User: Which surface of archaeal peptidyl-tRNA hydrolase does this nanobody cover?
Target: MNSADDEIKFVVVVRKDLGMGVGKIAGQVGHACSTVVWENPDRVANWFKYGNQKKAILKVQSESELIEIIKKAQAYGIITTIIRDAGKTQIEPNTMTCCGFGPDYSTKLDRLTGHLKLL
Starting nanobody: QVQLQESGGGLVQAGGSLRLSCAASRSTDNNTNINWYRQPPGMQRELVATITSDGITNYADSVKGRFTISRDRARNTVYLQMNSLKPEDTGVYYCNAEKFVGGGLAIILYWGQGTQVTVSS

Predicted starting complex, target first:
């Protein structure tokens, strides 16, 4: 059993370069959370039961930076949830706005995203 | 939730054939594209073949005419038939599911663990 030091969390990486307002960011992050839970009930069960739904919201400054993180997540077998915008007001339609990684153990996720700053 | 398992890899002589399988734990018929990627030794993972949820197939130029992707809906399995294999086809082959949710506003990526293909000269 992992110790209390290796908590379960869900990491969402947001594209800060898009200039989204705080309400839009909150909505997009919410979309990532609801999607991963709805589509992966068995995988998120421990995050709910033992991880208190812990989340870390981080930022990147480009699409290419986010894409590189997505590619690295492949090597670790981490569930990746890409969120795109419908394009109603602030940005082009189908623009990737954020990406959820996990839920998974914090040690594993930190190898992927530990170099990123909080949003 | 979708879990993917590749099988069918192995050692084969140049000119030979292999059939890879990607078994899914759940149906992937709706809004899910299945892709085969390969990672040659010391190189980046590259796309090999795609089959869309509605059956449209696409292939990398390097494998056109030699590889065929197909879907068995009853077994929740996608196959990659690889004919006329060459040493440059050597690598770890991964299947990938791209599940489009909410009209495509969310895309979930699932990966298998990979199966080794080695083509000897």
């Amino acid at each position: 059993m992992n110790s209390a030091d290796d908590e379960i969390k869900f990491v969402v990486v947001v594209r800060k370069d898009l200039g989204m307002g705080v309400g839009k960011i909150a909505g997009q992050v919410g979309h990532a959370c609801s999607t991963v839970v709805w589509e992966n009930p068995d995988r998120v069960a421990n995050w709910f039961k033992y991880g208190n739904q812990k989340k870390a919201i981080l930022k990147v400054q480009s699409e290419s930076e986010l894409i590189e993180i997505i590619k690295k997540a492949q090597a670790y077998g981490i569930i990746t949830t890409i969120i795109r915008d419908a394009g109603k007001t602030q940005i082009e339609p189908n623009t990737m706005t954020c990406c959820g990684f996990g839920p998974d153990y914090s040690t594993k996720l930190d190898r992927l995203t530990g170099h990123l700053k909080l949003l | 939730q979708v879990q993917l398992q590749e099988s069918g890899g192995g050692l084969v002589q140049a000119g030979g054939s292999l059939r890879l399988s990607c078994a899914a734990s759940r149906s992937t018929d709706n809004n899910t594209n299945i892709n085969w990627y390969r990672q040659p030794p010391g190189m980046q993972r590259e796309l090999v073949a795609t089959i869309t949820s509605d059956g449209i197939t696409n292939y990398a130029d390097s494998v056109k005419g030699r590889f065929t992707i197909s879907r068995d809906r009853a077994r929740n399995t996608v196959y990659l038939q690889m004919n006329s294999l060459k040493p440059e086809d050597t690598g770890v082959y991964y299947c990938n599911a791209e599940k489009f949710v909410g009209g495509g506003l969310a895309i979930i990526l699932y990966w298998g663990q990979g199966t080794q293909v080695t083509v000897s000269s």

Reply: The binder's CDR3 loop runs along the target strand from Thr80 to Arg84, pairing backbone to backbone, and reaches helix residues Thr35 and Glu39. Its framework meets the target near Asn40 and Gln74. Numbering is sequential along each chain, not an antibody scheme. All structures and binding outcomes here are predicted, not measured.

User: Binder Ile108 rests on target Thr35 and Glu39, while Leu109 lies against Thr80 and Ile82 and pairs with Thr80's backbone. What do I108T and L109F do?

Reply: Computed binding goes up, and both edits are kept. Thr108 retains only Glu39, Phe109 covers Thr80 and Ile82, and binder Tyr110 shifts its hydrogen bonding from Asn40 to Glu39. A broader ring may suit the strand's nonpolar face, though neither edit is isolated.

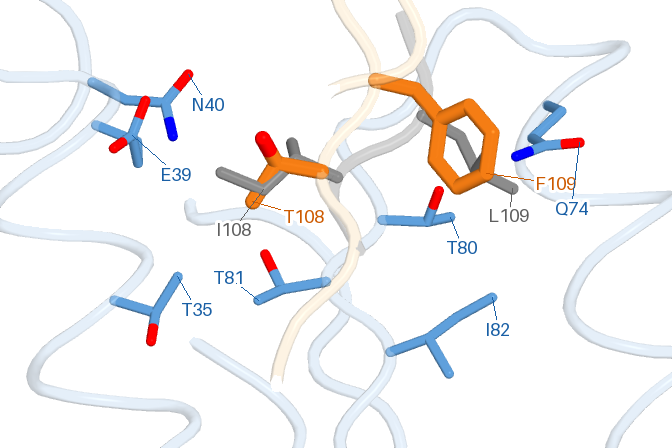
I108T and L109F near target Glu39, Thr80 and Ile82, with old side chains gray, new ones orange and target residues blue. Throughout, dashed lines are the polar contacts of just the one model drawn; the discussion ignores those that don't recur across predictions.

User: Binder Tyr110 now packs and hydrogen-bonds with target Glu39. What about Y110H?

Reply: It raises computed binding and joins the best design so far. His110 touches Glu39 without those hydrogen bonds, and framework Arg45 and Trp111 reach target Gly77. The smaller ring perhaps lets the framework settle closer.

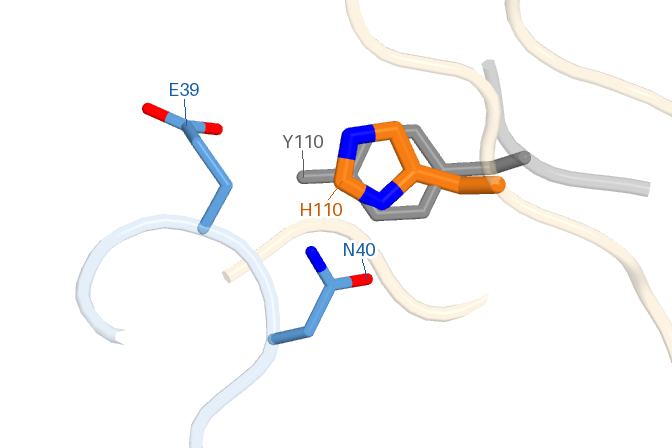
Y110H beside target Glu39 and Asn40.

User: Binder Asn96 grazes target Gln74, and Ile107 packs and pairs backbones with Ile82. How do N96H and I107W fare?

Reply: Computed binding drops sharply, leaving no reliable pose. Tryptophan might crowd the paired strands, but either edit could be responsible.

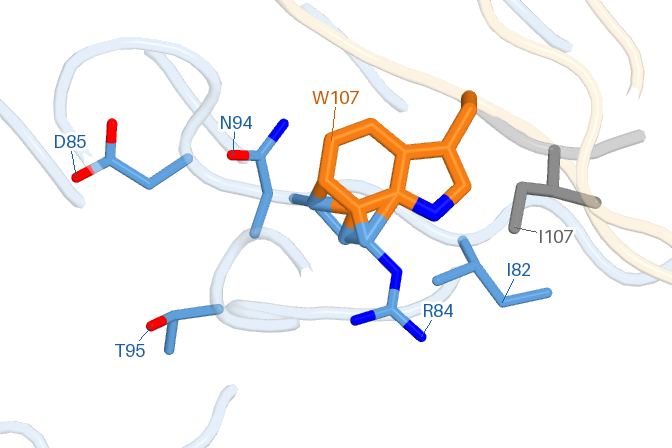
I107W near target Ile82 and Arg84.

User: Binder Gly104 hydrogen-bonds through its backbone to target Arg84. Phe109 now sits on Gln74, Thr80 and Ile82, and pairs with Thr80. What follows from G104S and F109D?

Reply: A large fall in computed binding, with no trustworthy placement. Aspartate would put charge on a largely nonpolar patch, and serine may restrict a bend that glycine allows.

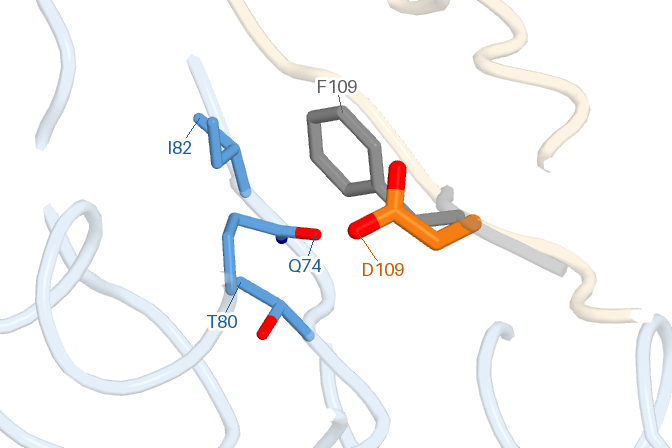
F109D near target Gln74, Thr80 and Ile82, with the variant laid onto the earlier design's pose.

User: And N96V with F109L, replacing the light touch on target Gln74 and the ring over Thr80 and Ile82?

Reply: Computed binding goes far down, and the pose is uncertain. Leucine works at 109 in the starting model, which casts suspicion on Val96 or the combination.

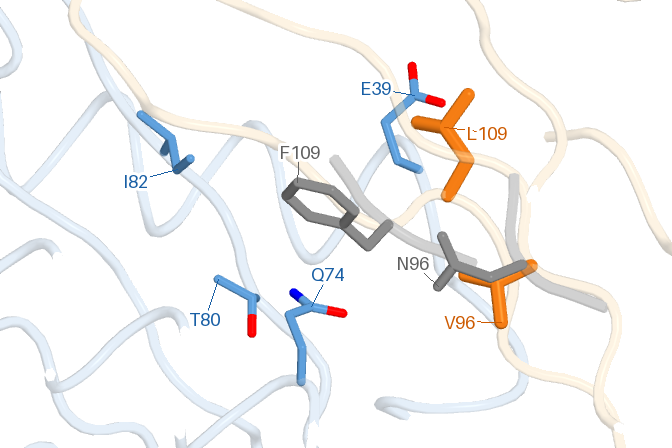
N96V and F109L near target Gln74, Thr80 and Ile82.

User: Binder Ala106 only brushes target Thr35, Ile82 and Ile83. What does A106H do?

Reply: This edit alone sends computed binding steeply down, with no dependable pose. The gap between helix and strand is probably too tight for a ring.

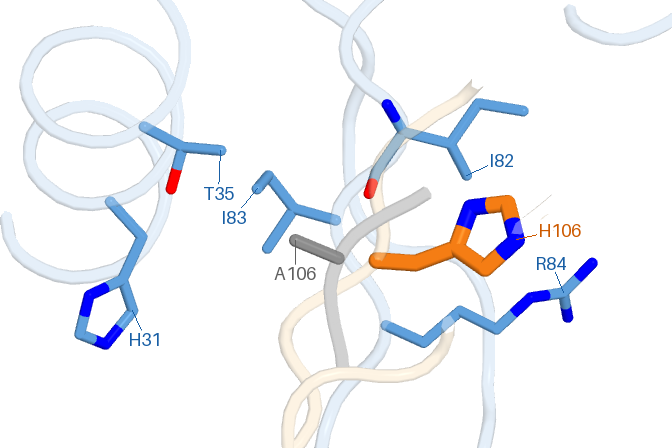
A106H among target Thr35, Ile82 and Ile83.

User: Binder Thr108 leans on target Glu39. How about T108Q?

Reply: Computed binding goes down. Gln108 keeps Glu39 and adds hydrogen bonds to Asn40, Thr81 and the backbone of Thr80. Those bonds may not repay the cost of immobilizing a long polar side chain and stripping away its water.

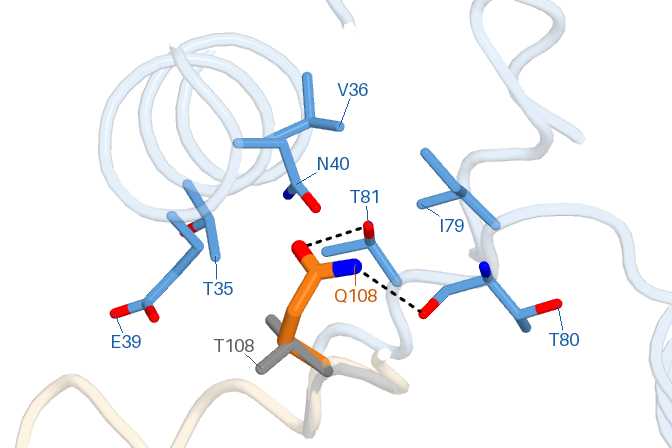
T108Q near target Glu39, Asn40, Thr80 and Thr81.

User: Binder Phe100 skims target Arg84, while Leu105 pairs with Arg84's backbone and touches Ala86. What happens with F100M and L105Y?

Reply: Computed binding rises, making this variant the best design so far. Met100 remains peripheral. Tyr105 keeps the backbone pairing, packs against His31 and hydrogen-bonds to Thr35, while binder Ile107 gains contact with Arg84. Tyrosine's reach to the helix is a plausible cause, although the edits come together.

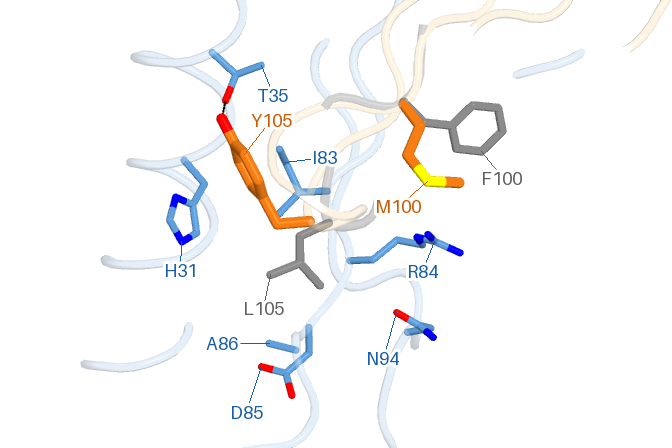
F100M and L105Y near target His31, Thr35 and Arg84.

User: Binder Ala106 sits lightly between helix and strand, and Ile107 pairs with target Ile82 and rests on Arg84. What of A106G with I107T?

Reply: Down goes computed binding, by a wide margin. Gly106 loses Thr35, Thr107 keeps the pairing but leaves Arg84, and binder Gly104 loses its bond to Arg84. Extra flexibility and less nonpolar surface may loosen the loop.

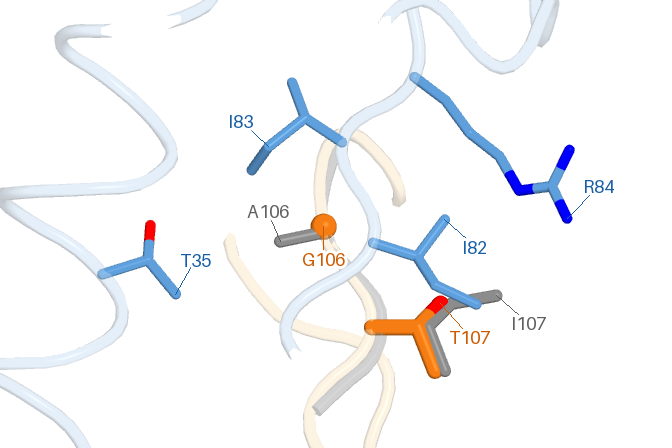
A106G and I107T near target Thr35, Ile82 and Arg84.

User: What does F109R make of the binder ring's seat on target Gln74, Thr80 and Ile82?

Reply: Computed binding falls heavily, and no pose is convincing. A charged side chain seems poorly suited to covering Ile82, in line with the aspartate variant.

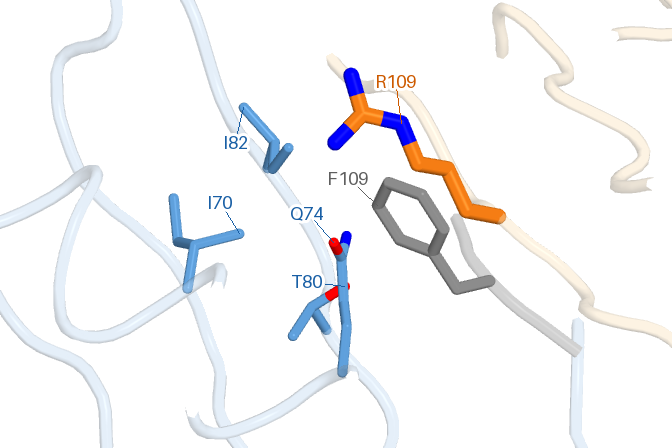
F109R near target Gln74, Thr80 and Ile82.

User: Binder Tyr105 touches target His31, Thr35 and Arg84, with Ala106 just grazing Thr35 and the strand. How do Y105N and A106T turn out?

Reply: They take computed binding a long way down. Asn105 still pairs with Arg84 but trades the helix for Ala86. Thr106 presses on Thr35 and Ile83, and binder Val101 loses Glu39. Either the missing ring or crowding at 106 could explain it.

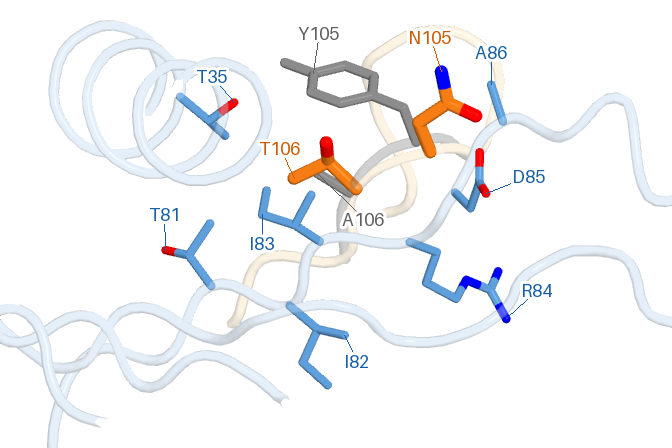
Y105N and A106T near target Thr35, Ile83 and Ala86.

User: Consider Y105R and I107S, where binder Tyr105 bridges to the target helix and Ile107 lies against Arg84.

Reply: Computed binding is much lower, with no credible pose. Arginine would bring positive charge near target Arg84, and serine offers little packing; their effects cannot be separated.

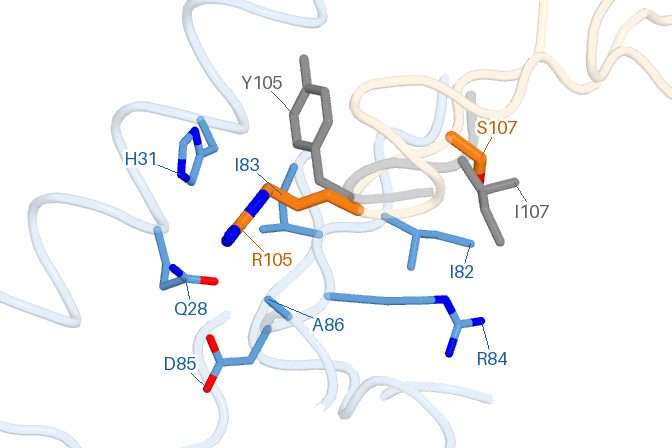
Y105R and I107S near target His31, Ile82 and Arg84.

User: Binder Asn96 and Met100 make only glancing contact with target Gln74 and Arg84, respectively. What about N96Y and M100Q?

Reply: The result is a steep decline in computed binding. Tyr96 packs and hydrogen-bonds with Gln74, while Gln100 has no stable contact. Framework Tyr37 loses Gln74 and Gln44 loses target Tyr76, so the new ring may displace the framework.

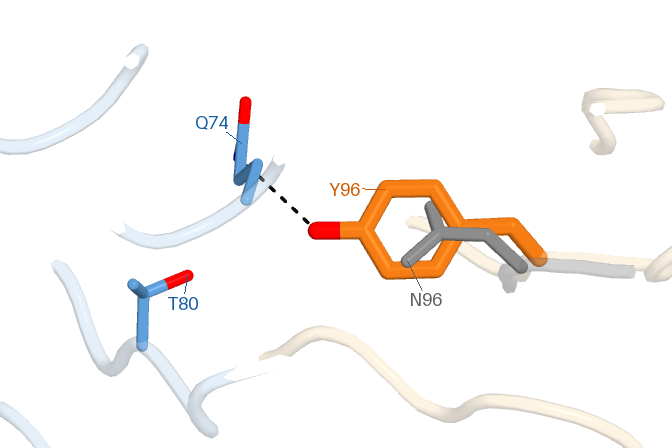
N96Y beside target Gln74 and Thr80.

User: Binder His110 rests against target Glu39. What does the reversion H110Y do?

Reply: It lowers computed binding. Tyr110 regains hydrogen bonds to Glu39 and touches Asn40, and the binder's N-terminus contacts Arg43. These added contacts do not explain the drop, but both comparisons favor histidine.

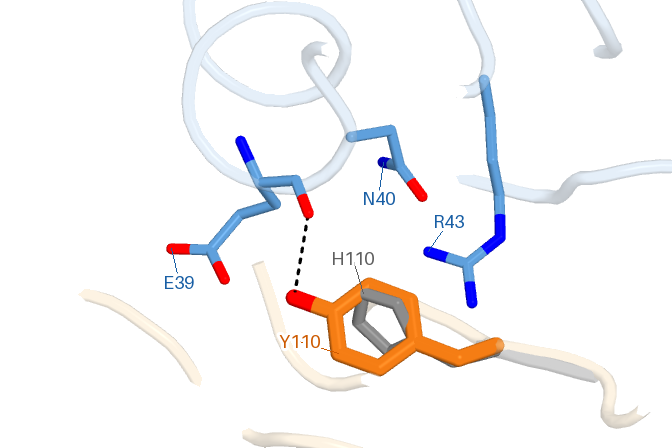
H110Y near target Glu39, Asn40 and Arg43.

User: And G104D, where the binder's glycine backbone bonds to target Arg84?

Reply: Computed binding goes down substantially. Asp104 pairs with Ala86's backbone instead, and binder Gln1 loses Asn40. Glycine probably permits a loop shape that residues with side chains adopt less easily.

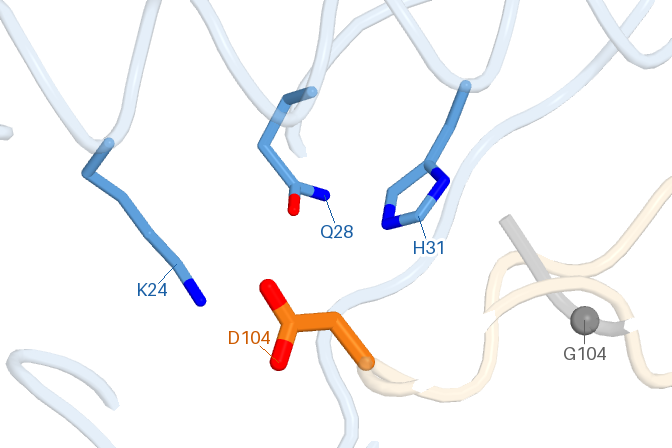
G104D near target Lys24, Gln28 and His31, with the old binder laid onto the new pose.

User: Binder Asn96 is just within reach of target Gln74, and Tyr105 spans His31, Thr35 and Arg84. What comes of N96S with Y105R?

Reply: Computed binding plunges, and the binder cannot be placed reliably. Both Arg105 variants fare badly, as does every variant altering Asn96, but each carries another edit, so neither cause is established.

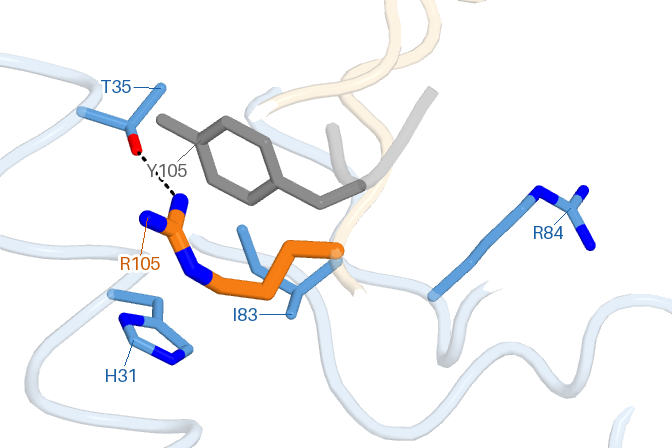
Y105R near target His31, Thr35 and Arg84.

User: Which design is best overall?

Reply: The one carrying F100M, L105Y, I108T, L109F and Y110H. Its computed binding is far above the start's, with a confidently modelled interface.
Final nanobody: QVQLQESGGGLVQAGGSLRLSCAASRSTDNNTNINWYRQPPGMQRELVATITSDGITNYADSVKGRFTISRDRARNTVYLQMNSLKPEDTGVYYCNAEKMVGGGYAITFHWGQGTQVTVSS

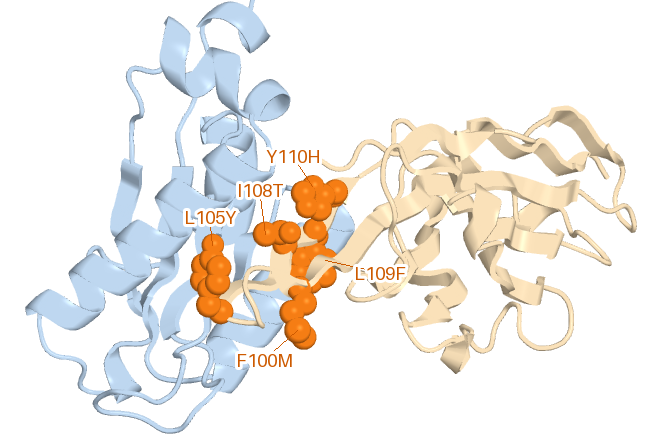
The final complex, with the target pale blue, the binder pale orange and side chains that differ from the start as orange spheres.

User: What does this target want from a binder?

Reply: The predictions favor a CDR3 whose positions 105, 107 and 109 pair with the backbones of target Arg84, Ile82 and Thr80. They prefer tyrosine at 105 to reach His31 and Thr35, nonpolar isoleucine at 107, and phenylalanine at 109 over Gln74, Thr80 and Ile82, though these preferences rest largely on paired edits.

Around target Glu39, they favor compact Thr108 and His110, alongside Val101 and the salt bridge from Lys99. The loop appears to need glycine at 104 and small alanine at 106, and keeping Asn96 seems safest for the framework's fit against target Gln74 to Gly77. The models argue against charge at 104, 109 and probably 105, bulk at 106, and longer side chains at 108 or 110, even when they add hydrogen bonds.